# Mutating a minibinder against a Mucispirillum methyltransferase

The target is methylated-DNA--[protein]-cysteine S-methyltransferase from Mucispirillum, a member of a well-known family of DNA repair enzymes. The site combines a strand and loop near its N-terminus with two helices, offering hydrophobic side chains flanked by charged and polar ones.

Target sequence: MKLYYYTYKTIIGNLNITSDNFYIRYISFGKYHQYNNMFKETEIINNAFMQIDEYLNGRRKIFSINIKYEGTLFQQKVWKALLNIPYGSIISYKELAEKVFSPKAYRAAGSACGQNPLPVIIPCHRVIHSNGSISGYAFGKEIKTFLLNLEKNSHI

Starting minibinder, 64 residues: MSRTVRRFAAQLEKVAKAGDIEEMETLLKFMERFVDEDENERDRRIVRRYIKILRRAIRRERRQ

Predicted complex (target, then binder):
Amino acid sequence: MKLYYYTYKTIIGNLNITSDNFYIRYISFGKYHQYNNMFKETEIINNAFMQIDEYLNGRRKIFSINIKYEGTLFQQKVWKALLNIPYGSIISYKELAEKVFSPKAYRAAGSACGQNPLPVIIPCHRVIHSNGSISGYAFGKEIKTFLLNLEKNSHI
Amino acid sequence: MSRTVRRFAAQLEKVAKAGDIEEMETLLKFMERFVDEDENERDRRIVRRYIKILRRAIRRERRQ
């Protein structure tokens, strides 16, 4: 399968966007390490970046981006449930586990959040501990804190 | 200056006006990372200036 990637500078770091010919497949921050993929700013990558940039600047709350993700059945259930968390809302890992009909599997739901292939677009940052603490984000606590504050301030 | 630097300036103004120490410290970390990683010396110099402003704003808020 042929994949394309491009890297954008943002106020929260270098944003890497990976696509096939039709779907956005991966989002990551920092150095890009998948050397097999073709460095190319495709039209669908550029469109995704424009929407993410609008979101980071508080001008967009909802994405209209064609995404495709692959994973275990459980992971896909978790990521689908994450997509239903509205902008400016938060839930706990326990509540997330309940939404995927595995109420005792909150650690597994947390692990699936950490394996999210499309952070920002799939809003794993909207899930926090029941005690309100913010921990566990694949690309650093400061990015999660920024996204939560961005959405809180725009919610008012 | 680049788009990212303009965005840092706008975000600095916003968080300093709000006086939210957590937001200011978060932005400070992003600016420090930018200075460490970016290759454009003009942009790095501008952002270093923003870092100084932001550190002063944080100190002011901690006193009050």

All structures and effects on binding described here are computed, not measured.

At the start, the binder's first helix sets Thr4 and Phe8 against target Ile11, while its Arg3 and Arg7 pair with target Asp53. Its second helix lays Phe30 across target Ile11, Ile12, Glu142, Ile143 and Phe146. Each variant is compared with the parent sequence, meaning the best design so far.

## E39D

E39D is predicted to be harmless, with no gain. In a binder loop, Glu39 only grazes target Lys9, whereas the shorter Asp39 forms a salt bridge with it. An exposed charge pair may add little because water competes for both partners. The parent sequence keeps Glu39.

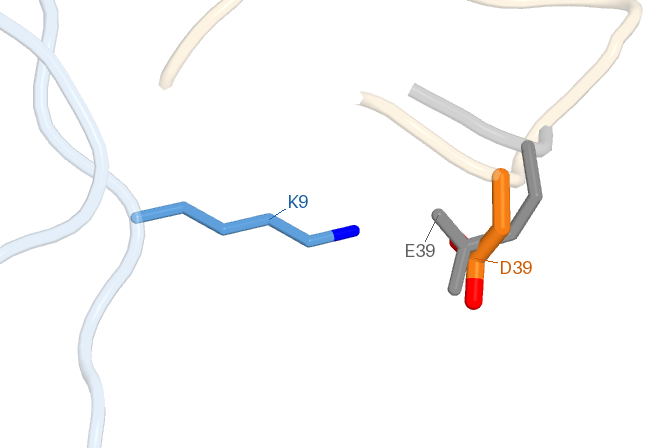
E39D beside target Lys9, with the old side chain in gray, the new one in orange and the target residue in blue. In every panel, a dashed line is a polar contact in that particular model; the text goes by what most predictions agree on, which may be fewer bonds.

## R3S

The R3S variant ranks lower and is dropped. Binder Arg3 forms a salt bridge with target Asp53, but the small, neutral serine finds no lasting partner. Binder Thr26 also loses contact with target Phe146. The missing charge pair is a likely cause.

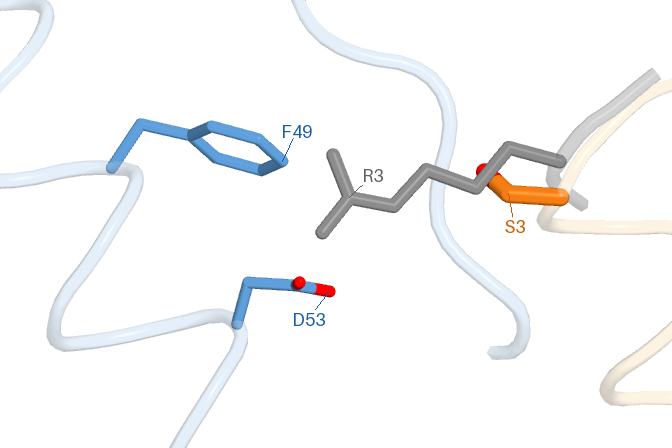
R3S with target Phe49 and Asp53.

## T4Y + R33H

Together, T4Y and R33H are predicted to be very harmful. In the parent sequence, Thr4 touches target Ile11 and Arg33 pairs with target Glu142. The variant cannot be placed reliably on the target. Tyrosine may be too bulky, or the mostly neutral histidine a poor substitute for arginine, but their effects cannot be separated. Neither is kept.

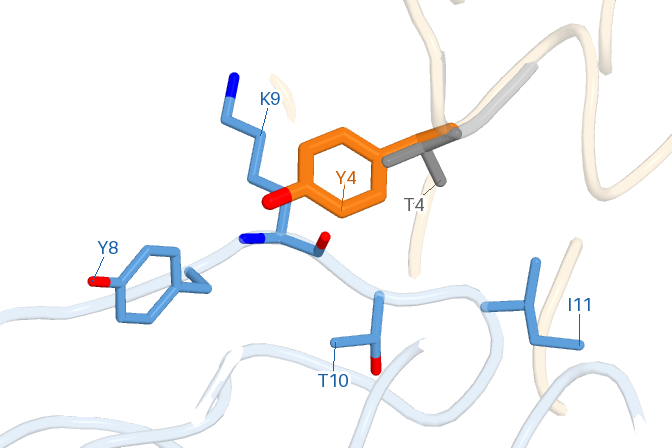
T4Y, overlaid on the parent's pose, with target Tyr8, Lys9, Thr10 and Ile11.

## E23M

With E23M, the design is expected to be a stronger binder. Glu23, on the binder's second helix, rests against target Asn149 and hydrogen-bonds to Asn153. Methionine gives up that bond, stays against Asn149 and reaches target Phe146, which binder Thr26 stops touching. A nonpolar side chain probably suits the aromatic ring better than a carboxylate does. E23M joins the parent sequence.

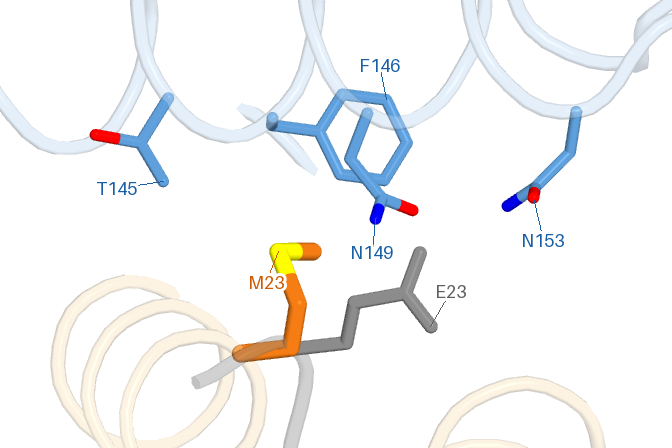
E23M with target Thr145, Phe146, Asn149 and Asn153.

## R7K

R7K leaves the ranking about where it was. Like the binder's arginine, lysine touches target Ile11, pairs with Asp53 and hydrogen-bonds to Asn57, though it packs less against the last. Either long, positive side chain seems to serve, and Arg7 stays.

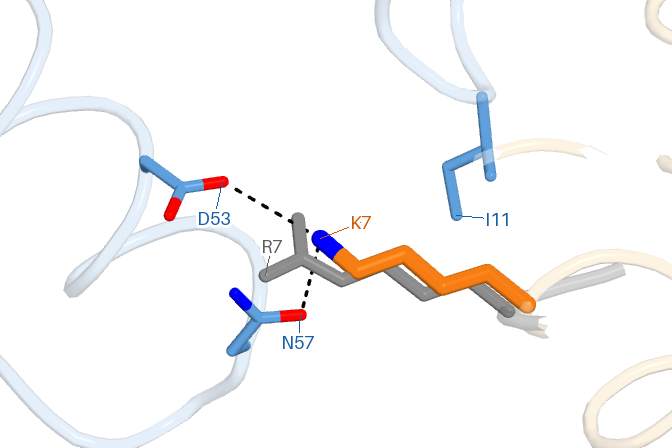
R7K with target Ile11, Asp53 and Asn57.

## R33E

The charge reversal R33E is predicted to be harmful. Arg33, on the binder's second helix, forms a salt bridge with target Glu142, while Glu33 makes no stable contact. Replacing an attractive pair with two negative charges plausibly explains the drop, and the arginine is retained.

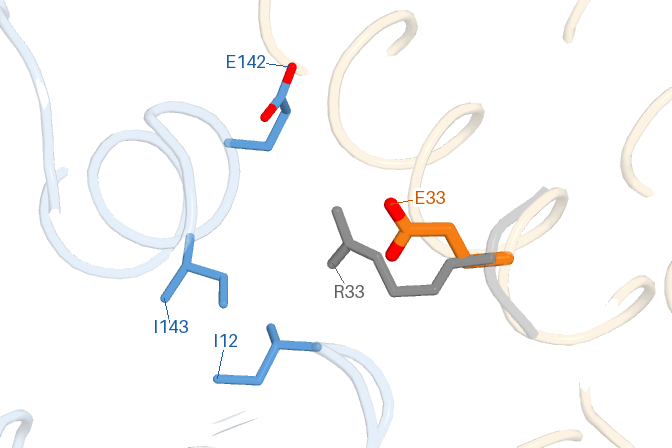
R33E with target Ile12, Glu142 and Ile143.

## F30L

F30L ranks higher and is carried forward alongside E23M. The binder's new leucine still touches target Ile12, Glu142 and Phe146, but lacks the phenylalanine's contacts with Ile11 and Ile143.

Elsewhere, binder Thr26 gains target Thr145 and Phe146, binder Glu37 hydrogen-bonds to the backbone of target Asn14, and binder Thr4 leaves target Ile11. The smaller hydrophobic side chain may let the second helix settle better, even though it touches less itself.

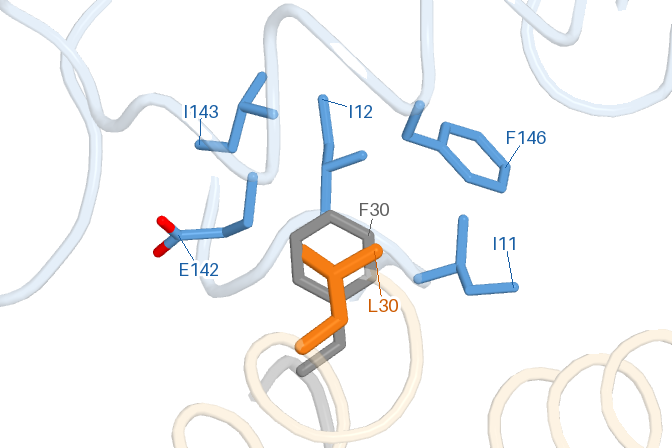
F30L among target Ile11, Ile12, Glu142, Ile143 and Phe146.

## R7Q + F8L

The combination R7Q + F8L is predicted to be harmless, but brings no advance and is not adopted. Binder Gln7 keeps arginine's hydrogen bond to target Asn57 and loses the salt bridge with Asp53. Binder Leu8 touches target Ile11, as phenylalanine does. A tolerated pair does not establish what either mutation does alone.

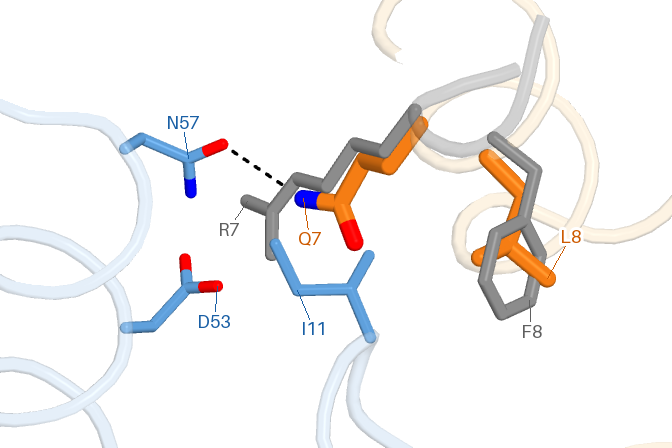
R7Q + F8L with target Ile11, Asp53 and Asn57.

## R3F

The R3F variant is expected to be a weaker binder. Phenylalanine cannot reproduce binder Arg3's salt bridge with target Asp53 and finds no consistent contact in exchange. Binder Met23 also comes away from target Phe146. As with serine, a charge pair seems to be lost without compensation, so Arg3 remains.

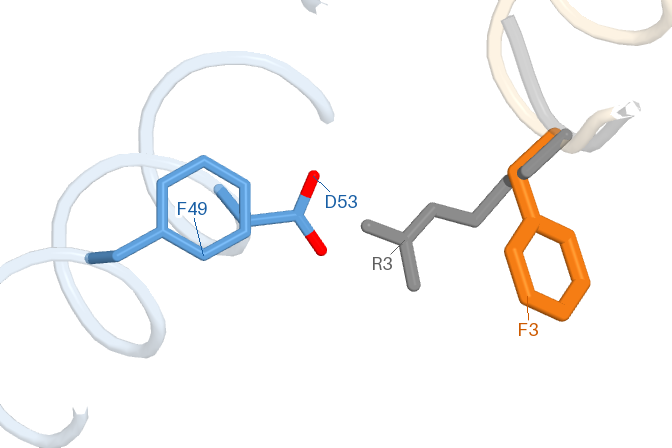
R3F near target Phe49 and Asp53.

## T26V + K52R

T26V + K52R ranks about level with the parent sequence, which stays unchanged. Valine resembles threonine in shape, and at binder position 26 both touch target Glu142, Thr145 and Phe146. Position 52, on the binder's third helix, has no persistent target contact as either lysine or arginine.

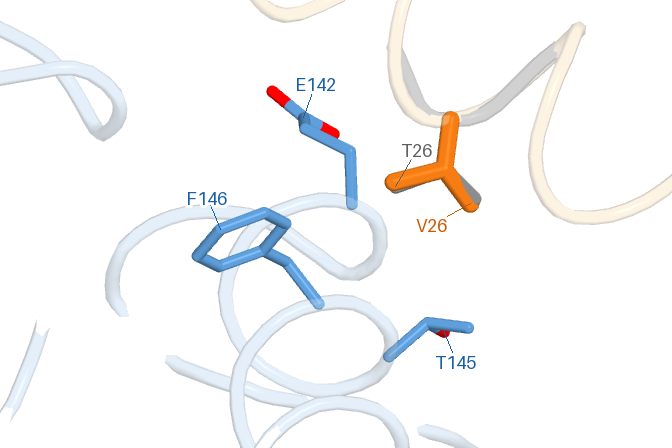
T26V against target Glu142, Thr145 and Phe146.

## F8M + E37S

Combining F8M with E37S is predicted to be harmful, and both are discarded. Binder Met8 preserves the contact with target Ile11. Binder Ser37 loses glutamate's packing and hydrogen bond to the backbone at target Asn14, while binder Lys29 gains a salt bridge with target Glu142. The cost could come from the missing ring, the shortened residue 37, or both.

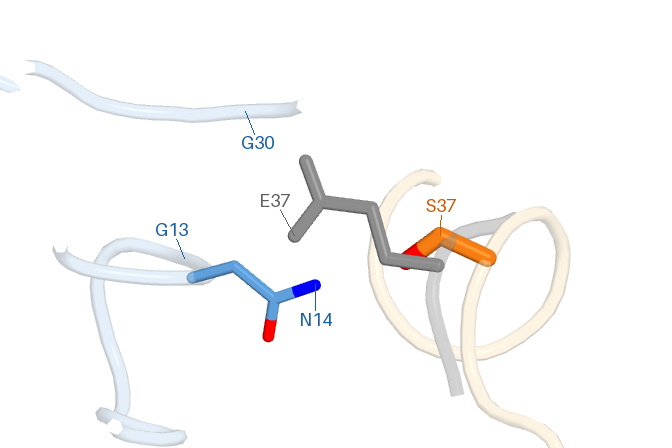
E37S with target Gly13, Asn14 and Gly30.

## L30N + D38N

L30N + D38N ranks far lower and is set aside. In the parent sequence, Leu30 lies against target Ile12, Glu142 and Phe146, and the loop residue Asp38 pairs with target Lys9. No dependable bound arrangement emerges for the variant. A polar amide on a hydrophobic patch and a lost negative charge are both plausible causes.

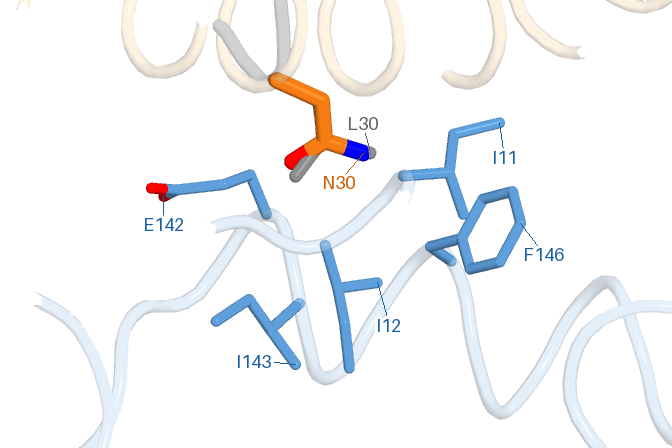
L30N, overlaid on the parent's pose, with target Ile11, Ile12, Glu142, Ile143 and Phe146.

## R3Q + L30S

With R3Q + L30S, the design is expected to be a much weaker binder, so neither mutation is kept. The pair removes the binder's charge at position 3, a partner for target Asp53, and the leucine covering target Ile12 and Phe146. The modelled placement is too uncertain to read new contacts. Both variants with a polar residue 30 fare badly, which is suggestive, though each carries a second mutation.

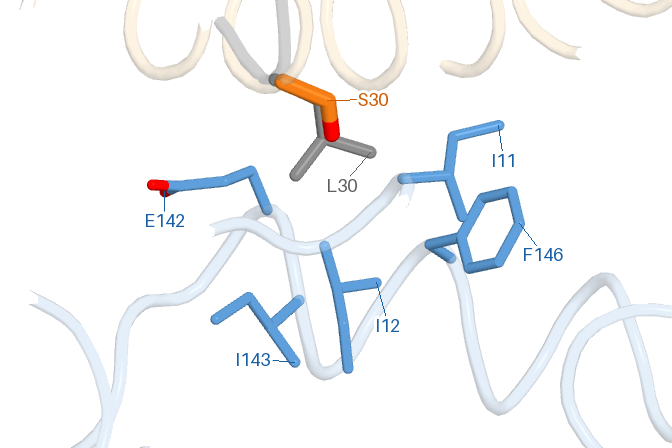
L30S, superposed on the parent's pose, with target Ile11, Ile12, Glu142, Ile143 and Phe146.

## T4V + M23Y

T4V + M23Y is predicted to be helpful, and both mutations enter the parent sequence. Binder Thr4 touches target Thr10 and hydrogen-bonds to the backbone of Lys9; valine trades that bond for packing along Lys9, Thr10 and Ile11. Binder Tyr23 keeps methionine's contacts with target Phe146 and Asn149 and extends to Leu150 and Asn153.

The surroundings shift too. Binder Arg3 leaves target Asp53 and leans on Phe49, binder Gln11 hydrogen-bonds to the backbone of target Leu56, and binder Asp20 pairs with target Lys152. Binder Thr26 and Leu30 both release target Glu142. Broader packing may explain the gain, but neither mutation can be credited alone.

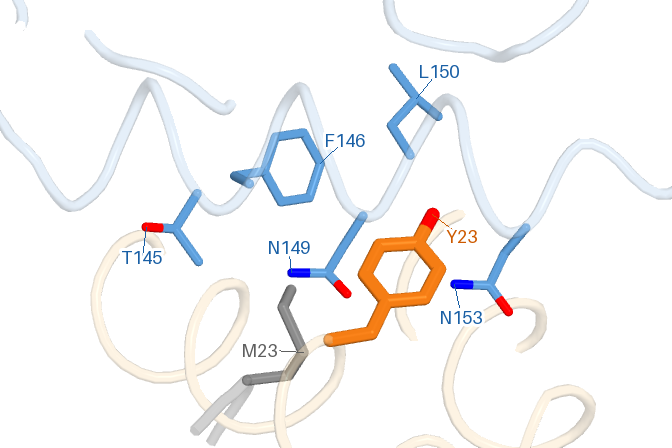
M23Y with target Thr145, Phe146, Asn149, Leu150 and Asn153.

## F8L

On its own, F8L ranks far lower, and Phe8 stays. Both binder side chains touch target Ile11, which binder Arg7 now reaches too. Farther away, binder Asp20 loses a hydrogen bond to target Asn153, and binder Glu39 a salt bridge with target Lys9. These changes do not clearly explain so large a drop. Leucine was tolerated earlier alongside R7Q, so its effect appears to depend on the surrounding sequence.

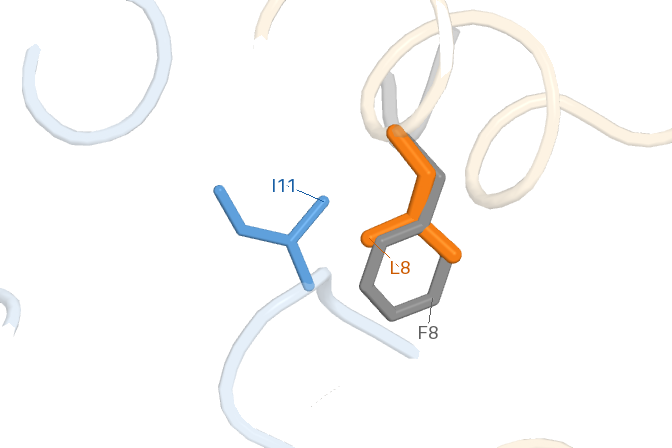
F8L beside target Ile11.

## R7Q

R7Q alone is predicted to be harmful and is not retained. The binder's glutamine still rests on target Asn57, but the salt bridge with Asp53 becomes a hydrogen bond. Binder Arg3 resumes pairing with Asp53, apparently without making up the loss. Arg7 may matter more than it did when R7Q + F8L was tried, because this parent has no other salt bridge to Asp53.

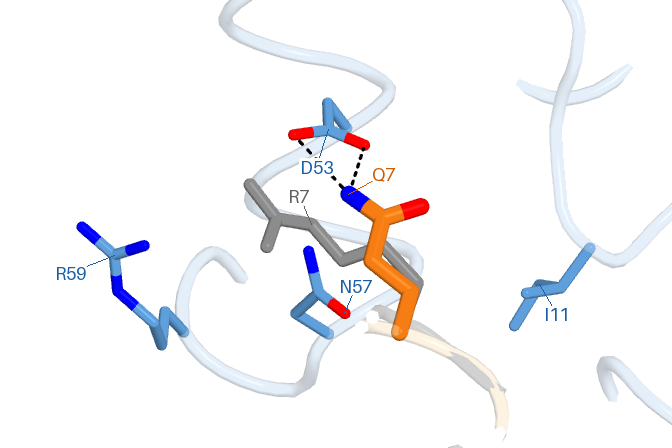
R7Q with target Ile11, Asp53, Asn57 and Arg59.

## T26V

The T26V variant is expected to bind about as well as the parent sequence, which keeps Thr26. Valine maintains the contacts with target Thr145 and Phe146 and adds Glu142. Binder Glu22 switches from packing to hydrogen bonding with target Asn149, and binder Asp20 loses its bond to target Asn153. Once again, threonine's hydroxyl seems dispensable.

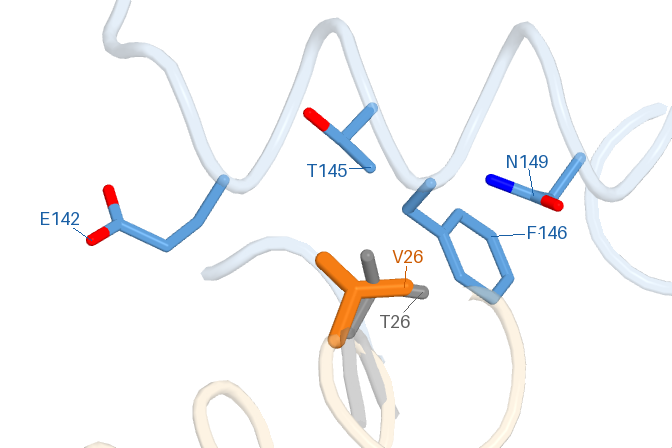
T26V with target Glu142, Thr145, Phe146 and Asn149.

## R3M

R3M is predicted to be harmless, with no gain to carry forward. In this parent, binder Arg3 leans on target Phe49 and hydrogen-bonds to the backbone of Lys9. Methionine keeps only the Phe49 contact. Unlike R3S and R3F earlier, this mutation has no salt bridge to break, which may be why it is tolerated.

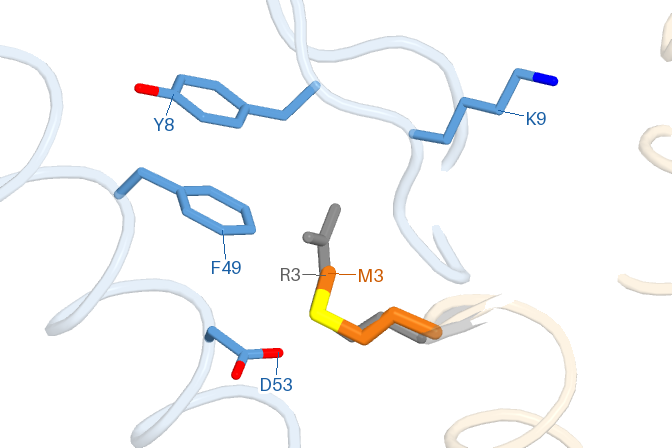
R3M with target Tyr8, Lys9, Phe49 and Asp53.

## The resulting design

The best design carries T4V + E23Y + F30L, with position 23 having passed through methionine. It ranks far higher than the start, and its interface is predicted with confidence.

Final sequence: MSRVVRRFAAQLEKVAKAGDIEYMETLLKLMERFVDEDENERDRRIVRRYIKILRRAIRRERRQ

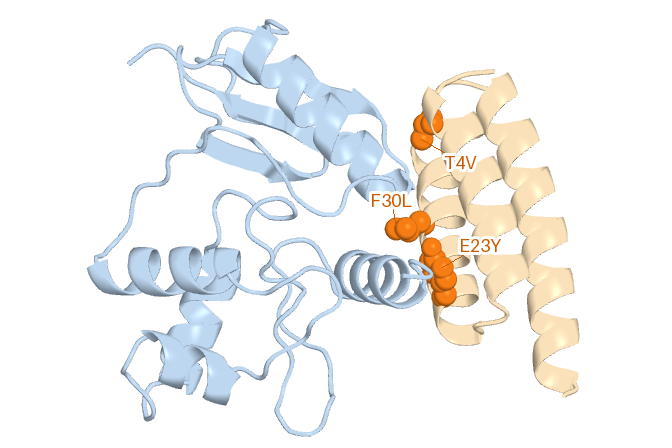
The whole final complex, with the target in pale blue, the binder in pale orange and side chains that differ from the start as orange spheres.

## What this target wants from a binder

The predictions favor hydrophobic cover for target Ile11, Ile12 and Phe146. On the binder's second helix, that means leucine over phenylalanine at position 30, a large uncharged residue at 23, and threonine or valine at 26. Tyr23 is favored in combination with Val4, which joins Phe8 on the first helix against target Ile11.

Around that patch, they favor complementary charges: arginine at binder position 33 for target Glu142, and a positive residue at 7 for target Asp53, where lysine matched arginine in an earlier parent. Binder position 3 suits a long, flexible side chain, with methionine acceptable once it lies against target Phe49. Binder Asp20, Asp38 and Glu39 meet target lysines, though their individual value is not established.

The changes to avoid are a negative charge at binder position 33, serine or phenylalanine at 3, and, in the final design, leucine at 8 or glutamine at 7. Polar residues at 30 and tyrosine at 4 also look risky, although that evidence comes only from paired mutations.